# Mutations in a nanobody directed at a bacterial metal-binding protein

The target is a metal-binding protein from Pseudomonadota, or possibly one domain of it. The site spans a helical segment, several strands and adjoining loops, and mixes charged with hydrophobic side chains.

Target sequence: MNRIRCIAITLALPLMATGHNAFATDIEINVAKTPTCGCCTAWVDHLKDRGFNVETRDVTHAELNNIKAKMDIGPGLASCHTAVVDNYFIEGHVHANEIRSLIEDAPNARGLTVPGMPIGSPGMEMGDERDAYETLLVKHDGATETYREHR

Starting nanobody (VHH) sequence: QVQLVESGGGLVQAGGSLRLSCAASGRTFSLSTMGWFRRAPGKEREFVATIRLRDEVTFYTDSVKGRFTISRDHAKNTVSLQMNSLRPEDTAVYYCAASTVNIKSRIEKLYDYWGQGTRVTVSA

Modelled complex:
């Protein structure tokens, strides 16, 4: 007379995260700026605070202008610093969320720019004062389109 | 003026290894970064790896991370690409490239000097 059915110690299997981190890495962004650019540093801090892996390099004005020229960033699109992420340039005070959207959307484009140094853009916060400005998507033919409006 | 000459390409079976070398000559003190790009048949040239010469900080495209290692030999003025665990999709012409700008980047337009390329064929 024998039927011991040992039914099931429910082992709580640990949820092993399967490999998603093997395809996702922290976003690495490389920034060229001049040594004395305070708003560039503030923008770098804005990115670091939002989880970017930021590397900066101090360059001369001449070297910075050469980087811009190589990537066809003309005077109307230029700002005080130039960065690269993936296959894109990031020119000027572009918000971290816009950079994330760029990488996720992966458009066939050269990069993003916020020309100049608009008051209220990331790294240019001046109390309540805000300029209206646009983040522009720069296409491979050099044409631009609005990526995001900022009021 | 800088000249770049690649060597070490060839035929290898999947899972095998190759070591590419790039010798730089001329006004090499002006260089800030060196790297490798590759062009597979019927595709655009793509970034593989770069090394910044001053501090030897490296950067890799995702598909080669953990398999390829870029390194520098100061004494021989060379940059090498150790390619392990090779796959058929690694088949390409591999180009050495060098830049005078002090920024680590996969953007091809930032590289001023190019070698003629060396062929790597990975058979199934």
């Amino acid at each position: 007379m024998n039927r011991i059915r040992c039914i099931a110690i429910t082992l709580a299997l640990p949820l092993m995260a399967t490999g998603h981190n093997a395809f996702a890495t922290d976003i690495e962004i490389n920034v060229a700026k001049t040594p004395t650019c305070g708003c560039c540093t503030a923008w770098v801090d804005h990115l670091k605070d939002r989880g970017f892996n930021v590397e900066t390099r101090d360059v001369t004005h001449a070297e910075l202008n050469n980087i811009k020229a190589k990537m066809d960033i003309g005077p109307g699109l230029a700002s005080c610093h130039t960065a690269v992420v993936d296959n894109y340039f990031i020119e000027g005070h572009v918000h971290a969320n816009e950079i994330r959207s760029l990488i996720e959307d992966a458009p066939n484009a050269r990069g993003l720019t916020v020309p100049g140094m608009p008051i209220g853009s990331p790294g240019m916060e001046m109390g309540d004062e805000r300029d209206a400005y646009e983040t522009l998507l720069v296409k491979h033919d050099g044409a631009t389109e609005t990526y995001r409006e900022h009021r | 003026q800088v000249q770049l000459v690649e060597s070490g390409g060839g035929l290898v079976q999947a899972g095998g290894s190759l070591r590419l070398s790039c010798a730089a000559s001329g006004r090499t003190f002006s260089l800030s970064t060196m790297g490798w790009f590759r062009r597979a048949p019927g595709k655009e040239r793509e970034f593989v790896a770069t090394i910044r010469l001053r501090d030897e900080v490296t950067f890799y495209t995702d598909s080669v991370k953990g398999r390829f290692t870029i390194s520098r030999d100061h004494a021989k003025n060379t940059v090498s690409l150790q390619m392990n665990s090779l796959r058929p999709e690694d088949t390409a012409v591999y180009y050495c490239a060098a830049s005078t700008v002090n920024i680590k980047s996969r953007i091809e337009k930032l590289y001023d000097y190019w070698g003629q390329g060396t062929r790597v064929t990975v058979s199934a």

Residues are numbered sequentially along each chain. All structures and binding effects described here are computed predictions, not experimental measurements. Each trial mutates the baseline, the best design up to that point, in its CDR2 or CDR3 binding loops.

## Trial 1: Asn102 to Ser

Mutating Asn102 to Ser in CDR3 greatly increases predicted affinity. The starting design cannot be placed reliably on the target, whereas Ser102 hydrogen bonds to the target's helical Glu63 through both backbone and side chain. A small hydroxyl group plausibly lets the loop settle close to this carboxylate. The variant becomes the baseline.

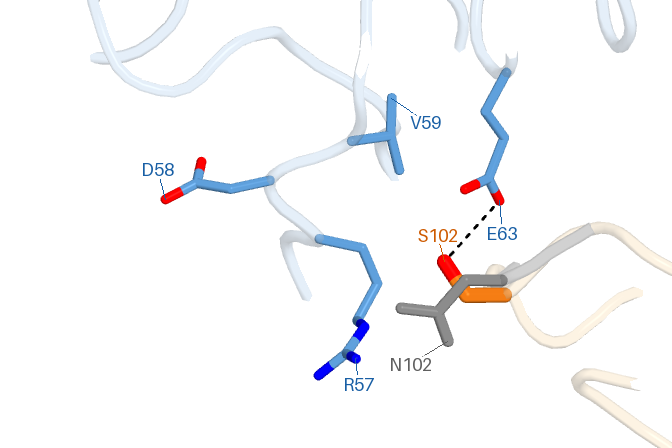
Asn102 to Ser, with the old side chain in gray, the new one in orange, and target Arg57, Asp58, Val59 and Glu63 in blue. Only one of the repeated predictions is pictured each time, with dashes for its possible hydrogen bonds; some don't hold up in repeat predictions, and the text doesn't count them.

## Trial 2: Val101 to His

Val101 to His, in CDR3, is predicted to bind far worse and is not kept. Histidine rests against target Ile67 as valine does, but the nanobody shifts, losing the hydrogen bonds from its Thr100 to target Lys70 and from its Ser102 to target Glu63. The larger ring probably displaces the loop from the helix.

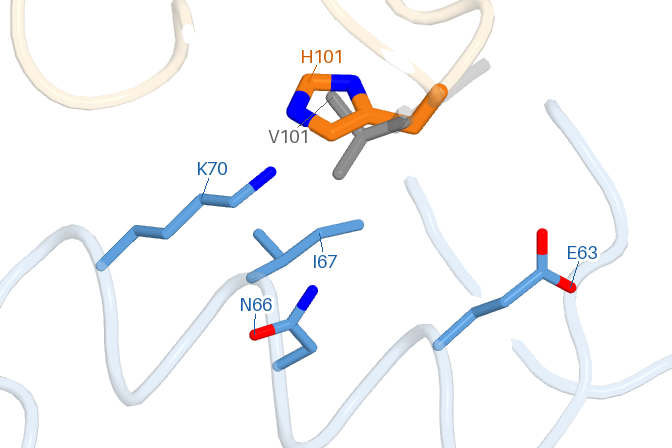
Val101 to His, with target Glu63, Asn66, Ile67 and Lys70.

## Trial 3: Ile103 to Thr

With Ile103 to Thr in CDR3, predicted binding is sharply reduced. In the baseline, isoleucine nestles among target Ala32, Arg57, Ile67 and Val84, between the strands and the helix. The variant has no reliable binding mode, perhaps because threonine is too short and polar for this largely hydrophobic patch. Isoleucine stays.

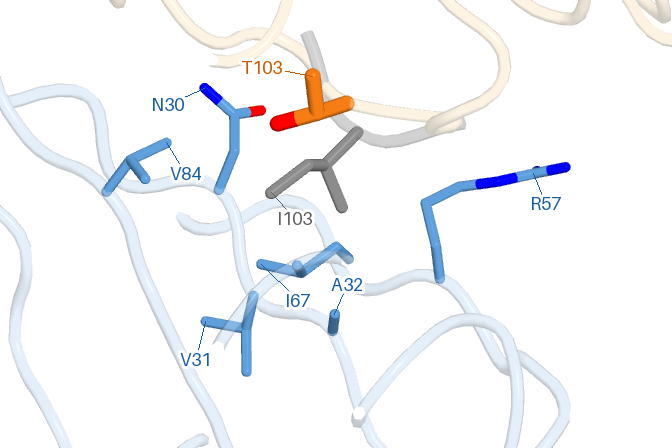
Ile103 to Thr, overlaid on the baseline pose, with target Ala32, Arg57, Ile67 and Val84.

## Trial 4: Ile103 to Gln

Ile103 to Gln is computed to be highly unfavorable and is discarded. The nanobody's position again becomes uncertain. Glutamine is longer than threonine, so reach alone seems insufficient: the surface formed by target Ala32, Ile67 and Val84 appears to need a nonpolar partner.

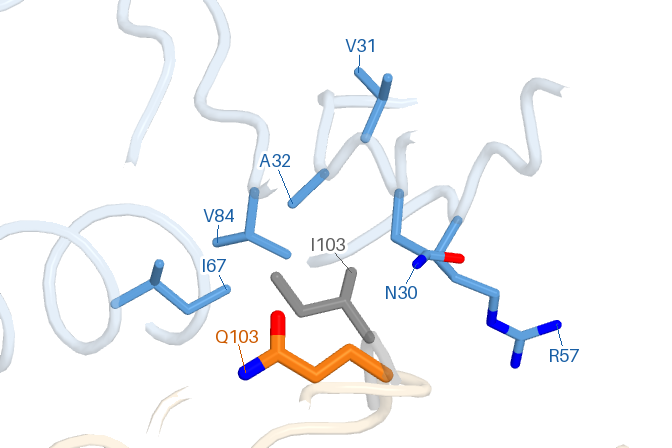
Ile103 to Gln, superimposed on the baseline pose, with target Ala32, Arg57, Ile67 and Val84.

## Trial 5: Phe59 to Lys

On mutating Phe59 to Lys in CDR2, predicted affinity decreases. A salt bridge to target Glu28 replaces the ring's packing against that strand residue, while binder Lys104 stops packing against target Asn30. The charge pair seems not to repay the lost packing, and the baseline stands.

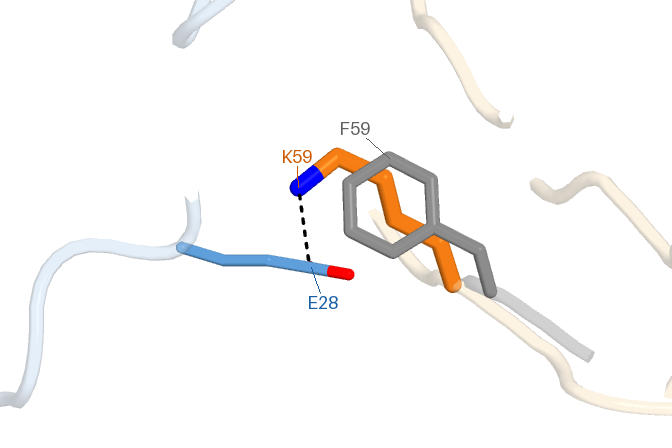
Phe59 to Lys, beside target Glu28.

## Trial 6: Val101 to Thr and Ser102 to Trp

Combining Val101 to Thr with Ser102 to Trp reduces predicted binding, and neither is retained. Binder position 101 trades target Ile67 for Lys70. Tryptophan gives up serine's hydrogen bonds to target Glu63 and lies against Val31, Ala32 and Arg57.

Binder Arg106 gains a salt bridge to target Asp86, but binder Arg52 and Ile103 lose their packing against target Arg57, and Ile103 also leaves target Ala32. The indole may compete with its neighbors for that surface, although the two mutations' effects cannot be separated.

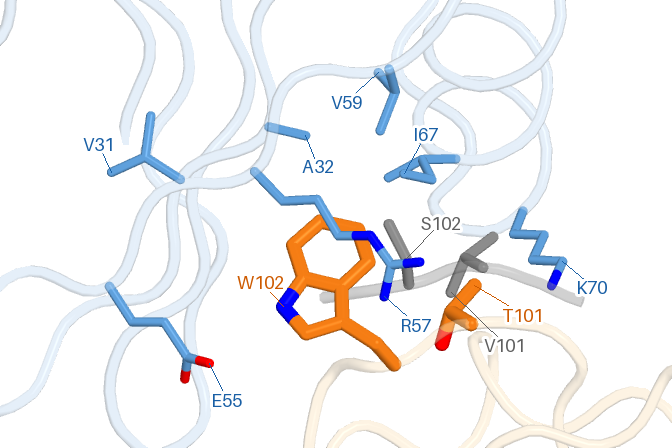
Val101 to Thr and Ser102 to Trp, with target Val31, Ala32, Arg57, Ile67 and Lys70.

## Trial 7: Val101 to Tyr and Arg106 to Gly

The CDR3 pair Val101 to Tyr and Arg106 to Gly is predicted to bind much worse and is set aside. In the baseline, valine contacts target Ile67 and arginine lies along the target loop at Asp86 and Asn87; the variant yields no dependable complex. Crowding by tyrosine, or lost packing and added flexibility from glycine, could each contribute.

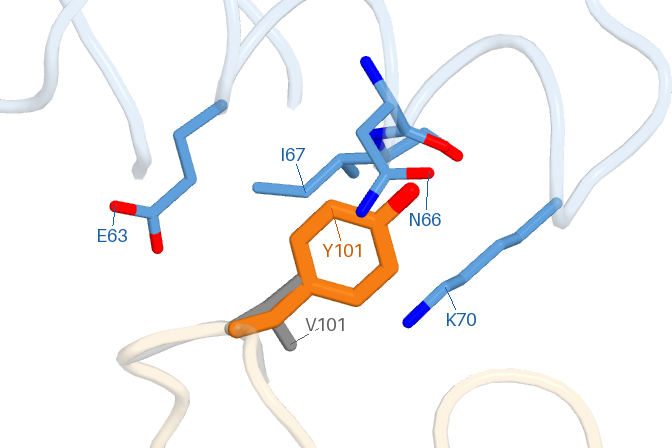
Val101 to Tyr, overlaid on the baseline pose, with target Glu63, Asn66, Ile67 and Lys70.

## Trial 8: Ile107 to Gln

Ile107 to Gln, in CDR3, is strongly disfavored by the calculation. Isoleucine sits against target Val84 and Asn87, and with glutamine the nanobody has no well-defined placement. A polar amide is presumably a poor cover for the target's hydrophobic valine. The baseline keeps Ile107.

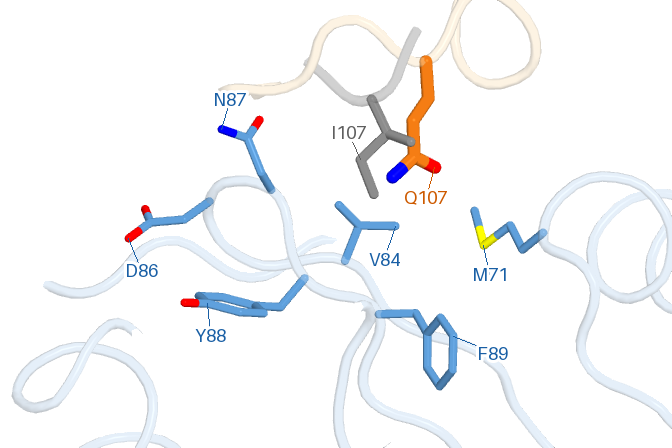
Ile107 to Gln, with target Met71, Val84, Asn87 and Tyr88.

## Trial 9: Thr100 to Asn and Lys104 to Leu

With Thr100 to Asn and Lys104 to Leu, both in CDR3, predicted binding is improved, and the pair enters the baseline. Asparagine preserves threonine's hydrogen bond to target Lys70 and also reaches Asn66, a helical turn away. Leucine keeps the backbone hydrogen bond to target Asn30 but loses lysine's packing there and its salt bridge to target Glu55.

Elsewhere, binder Lys65 pairs with target Glu28, and binder Ile103 exchanges target Arg57 for Asn30 and Val31. An amide that can both donate and accept hydrogen bonds may suit the helix, but neither mutation can be credited alone.

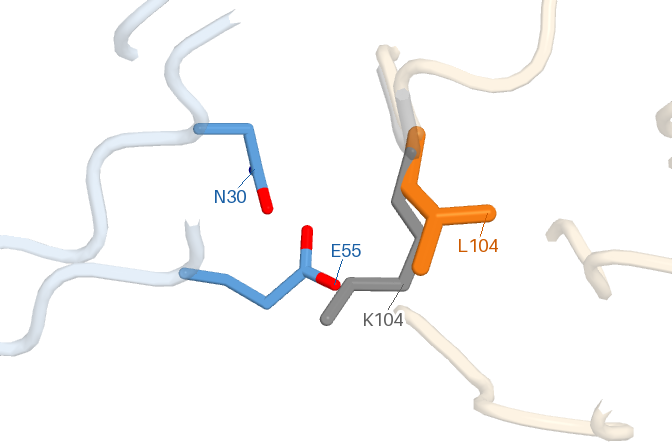
Lys104 to Leu, with target Asn30 and Glu55.

## Trial 10: Ser102 to Asp

When Ser102 is mutated to Asp, predicted affinity decreases steeply, so serine remains. Aspartate forms a salt bridge with target Arg57 in place of the hydrogen bonds to Glu63, which probably repels it. Target Arg57 in turn loses its salt bridge with binder Asp55 and its contact with binder Arg52, and now lies near the like charge of binder Arg54.

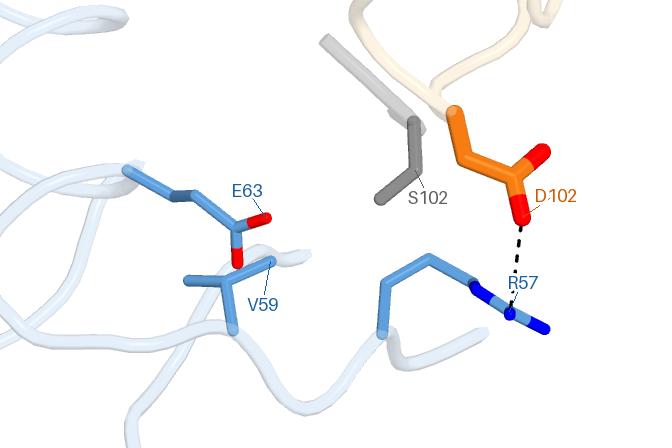
Ser102 to Asp, with target Arg57, Val59 and Glu63.

## Trial 11: Phe59 to Lys

Phe59 to Lys, now made alongside Asn100 and Leu104, is computed to be favorable and is carried forward. As in trial 5, packing against target Glu28 becomes a salt bridge. Binder Lys65 releases that glutamate, and binder Ile103 returns to target Arg57 from Asn30 and Val31.

The same mutation thus has opposite effects in two backgrounds. One possible reason is that it earlier costs the packing of binder Lys104 against target Asn30, a contact this baseline already lacks.

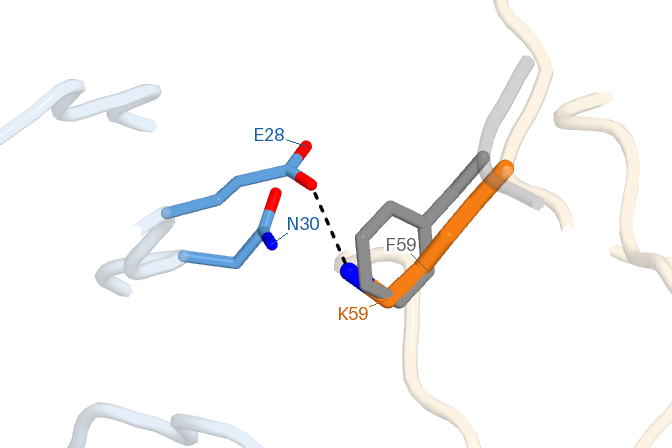
Phe59 to Lys, with target Glu28 and Asn30.

## Trial 12: Asp112 to Trp

Asp112 to Trp, late in CDR3, greatly reduces predicted binding and is dropped. Aspartate forms a salt bridge with target Lys70, which a bulky neutral indole cannot reproduce, and no trustworthy arrangement emerges for the variant. The charge pair may help fasten the loop to the helix.

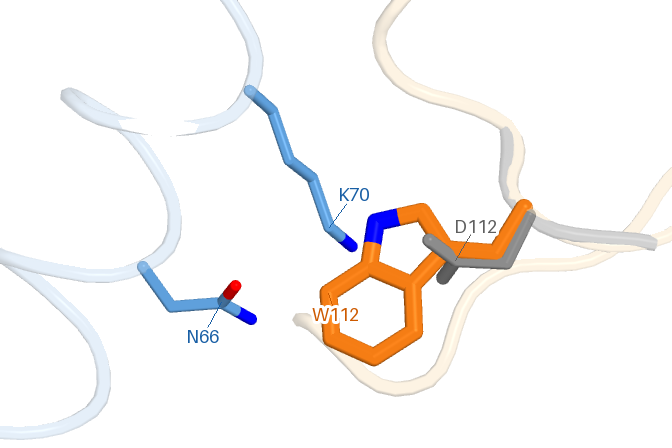
Asp112 to Trp, laid onto the baseline pose, with target Asn66 and Lys70.

## Trial 13: Leu104 to Tyr and Arg106 to Asn

Together, Leu104 to Tyr and Arg106 to Asn are disfavored by the calculation, leaving the baseline in place. Tyrosine maintains the backbone hydrogen bond to target Asn30, but the shorter asparagine only grazes target Asp86 and Asn87. In CDR2, Arg54 gains a salt bridge to target Glu55, while binder Arg52 and Asp55 disengage from target Arg57. Losses in either loop could explain the result.

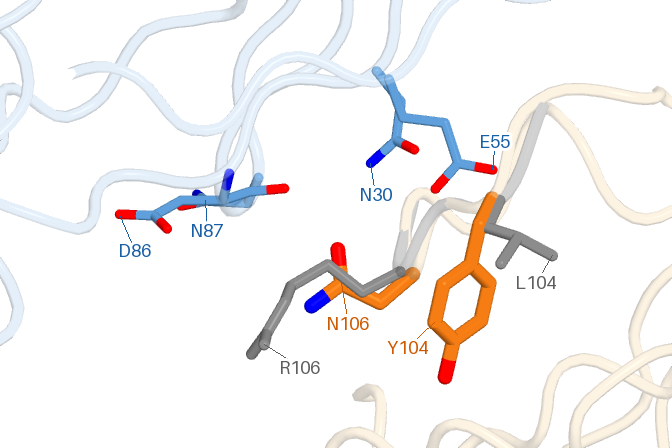
Leu104 to Tyr and Arg106 to Asn, with target Asn30, Glu55, Asp86 and Asn87.

## Trial 14: Ser102 to Asn

Ser102 to Asn, which restores the starting residue, is predicted to bind worse and is not adopted. The hydrogen bonds to target Glu63 give way to marginal contact with Arg57 and Val59, and binder Ile103 comes off target Ile67. In agreement with trial 1, polarity alone appears insufficient without serine's compact size.

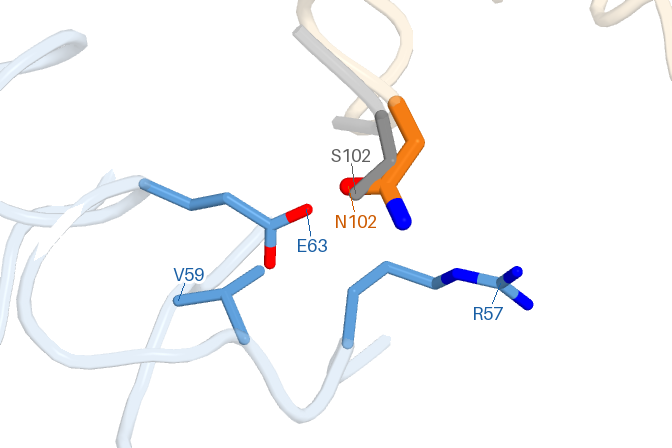
Ser102 to Asn, with target Arg57, Val59 and Glu63.

## Trial 15: Arg52 to Lys and Asn100 to Gln

With Arg52 to Lys in CDR2 and Asn100 to Gln in CDR3, predicted affinity decreases greatly, and both are rejected. Lysine, like arginine, pairs with target Glu55 and sits near the positive Arg57, but no longer packs against it. Glutamine loses the hydrogen bonds to target Asn66 and Lys70 and scarcely reaches Glu63. Binder Ser102 gains contact with target Arg57. Both mutations conserve chemical character, suggesting that exact geometry matters at one or both positions.

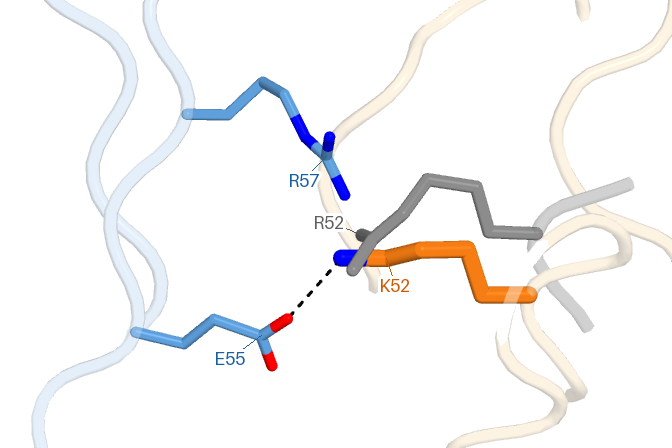
Arg52 to Lys, with target Glu55 and Arg57.

## Trial 16: Leu104 to Phe and Leu110 to Asp

Leu104 to Phe with Leu110 to Asp, both in CDR3, is computed to be very unfavorable, so the leucines stay. In the baseline, Leu104 bonds to target Asn30 through the backbone, and Leu110 leans on target Lys70 and Met71. The variant cannot be positioned with confidence. Placing a carboxylate against methionine is a plausible cause, though phenylalanine may also contribute.

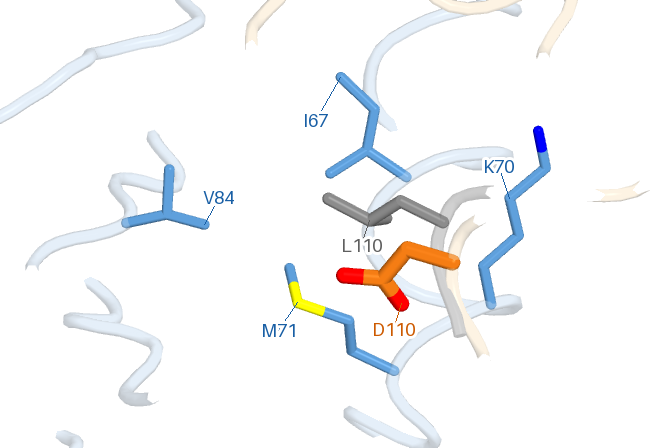
Leu110 to Asp, overlaid on the baseline pose, with target Ile67, Lys70, Met71 and Val84.

## Trial 17: Ile103 to Thr

Ile103 to Thr, repeated on the present baseline, is again predicted to bind far worse and is not kept. Isoleucine's packing against target Ala32, Arg57, Ile67 and Val84 gives way to an unresolved interface. The mutations adopted since trial 3 apparently cannot compensate for a smaller, more polar residue here.

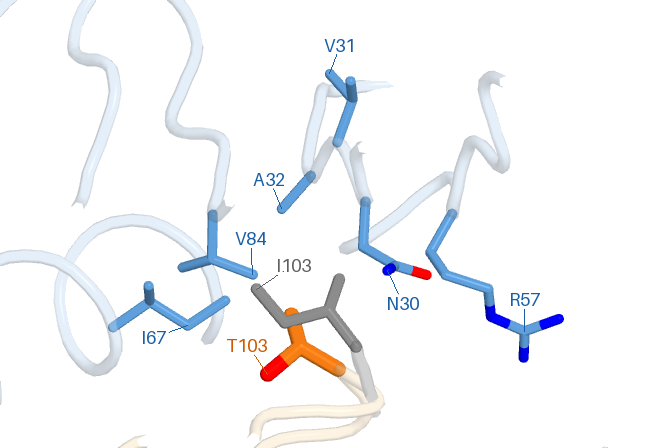
Ile103 to Thr, superimposed on the baseline pose, with target Ala32, Arg57, Ile67 and Val84.

## Trial 18: Arg106 to Tyr

Mutating Arg106 to Tyr reduces predicted binding, and arginine is retained. Both side chains lie against target Asp86 and Asn87, and binder Leu110 gains contact with target Ile67, so the contacts do not explain the decline. A positive charge near the target aspartate may be helpful.

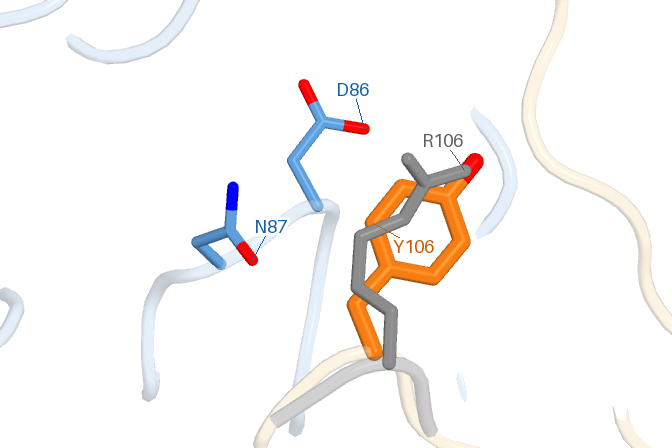
Arg106 to Tyr, with target Asp86 and Asn87.

## The final design

The best design is the variant from trial 11, which is predicted to bind far better than the start. It carries Phe59 to Lys, Thr100 to Asn, Asn102 to Ser and Lys104 to Leu, and its interface is modelled with confidence.

Final sequence: QVQLVESGGGLVQAGGSLRLSCAASGRTFSLSTMGWFRRAPGKEREFVATIRLRDEVTKYTDSVKGRFTISRDHAKNTVSLQMNSLRPEDTAVYYCAASNVSILSRIEKLYDYWGQGTRVTVSA

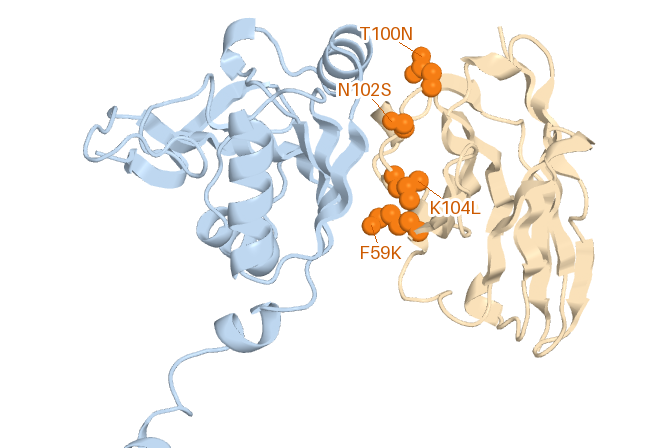
The final complex, with the target in pale blue, the nanobody in pale orange, and side chains that differ from the start as orange spheres.

## What this target wants from a binder

The predictions favor an interface carried by CDR3 and centered on aliphatic side chains. Binder Ile103 covers target Ala32, Arg57, Ile67 and Val84, and binder Ile107 covers target Val84, Asn87 and Tyr88. Binder Val101 and Leu110 extend this packing along the helix.

Around that center, the calculation prefers closely fitted polar groups: binder Ser102 at target Glu63, binder Asp112 at target Lys70, and binder Arg106 beside target Asp86. Binder Asn100, linking target Asn66 and Lys70, and binder Leu104, with its backbone bond to target Asn30, are supported as a pair. CDR2 supplies complementary charges, with Arg52, Asp55 and Lys59 meeting target Glu55, Arg57 and Glu28 respectively, although Lys59 is favored only in the background containing Asn100 and Leu104.

On the binder, the predictions disfavor polar residues at 103 and 107, bulky rings at 101 and 112, residues larger than serine at 102, and possibly an acid at 110. A new salt bridge does not by itself ensure better predicted binding, particularly when existing packing or hydrogen bonds are lost as it forms.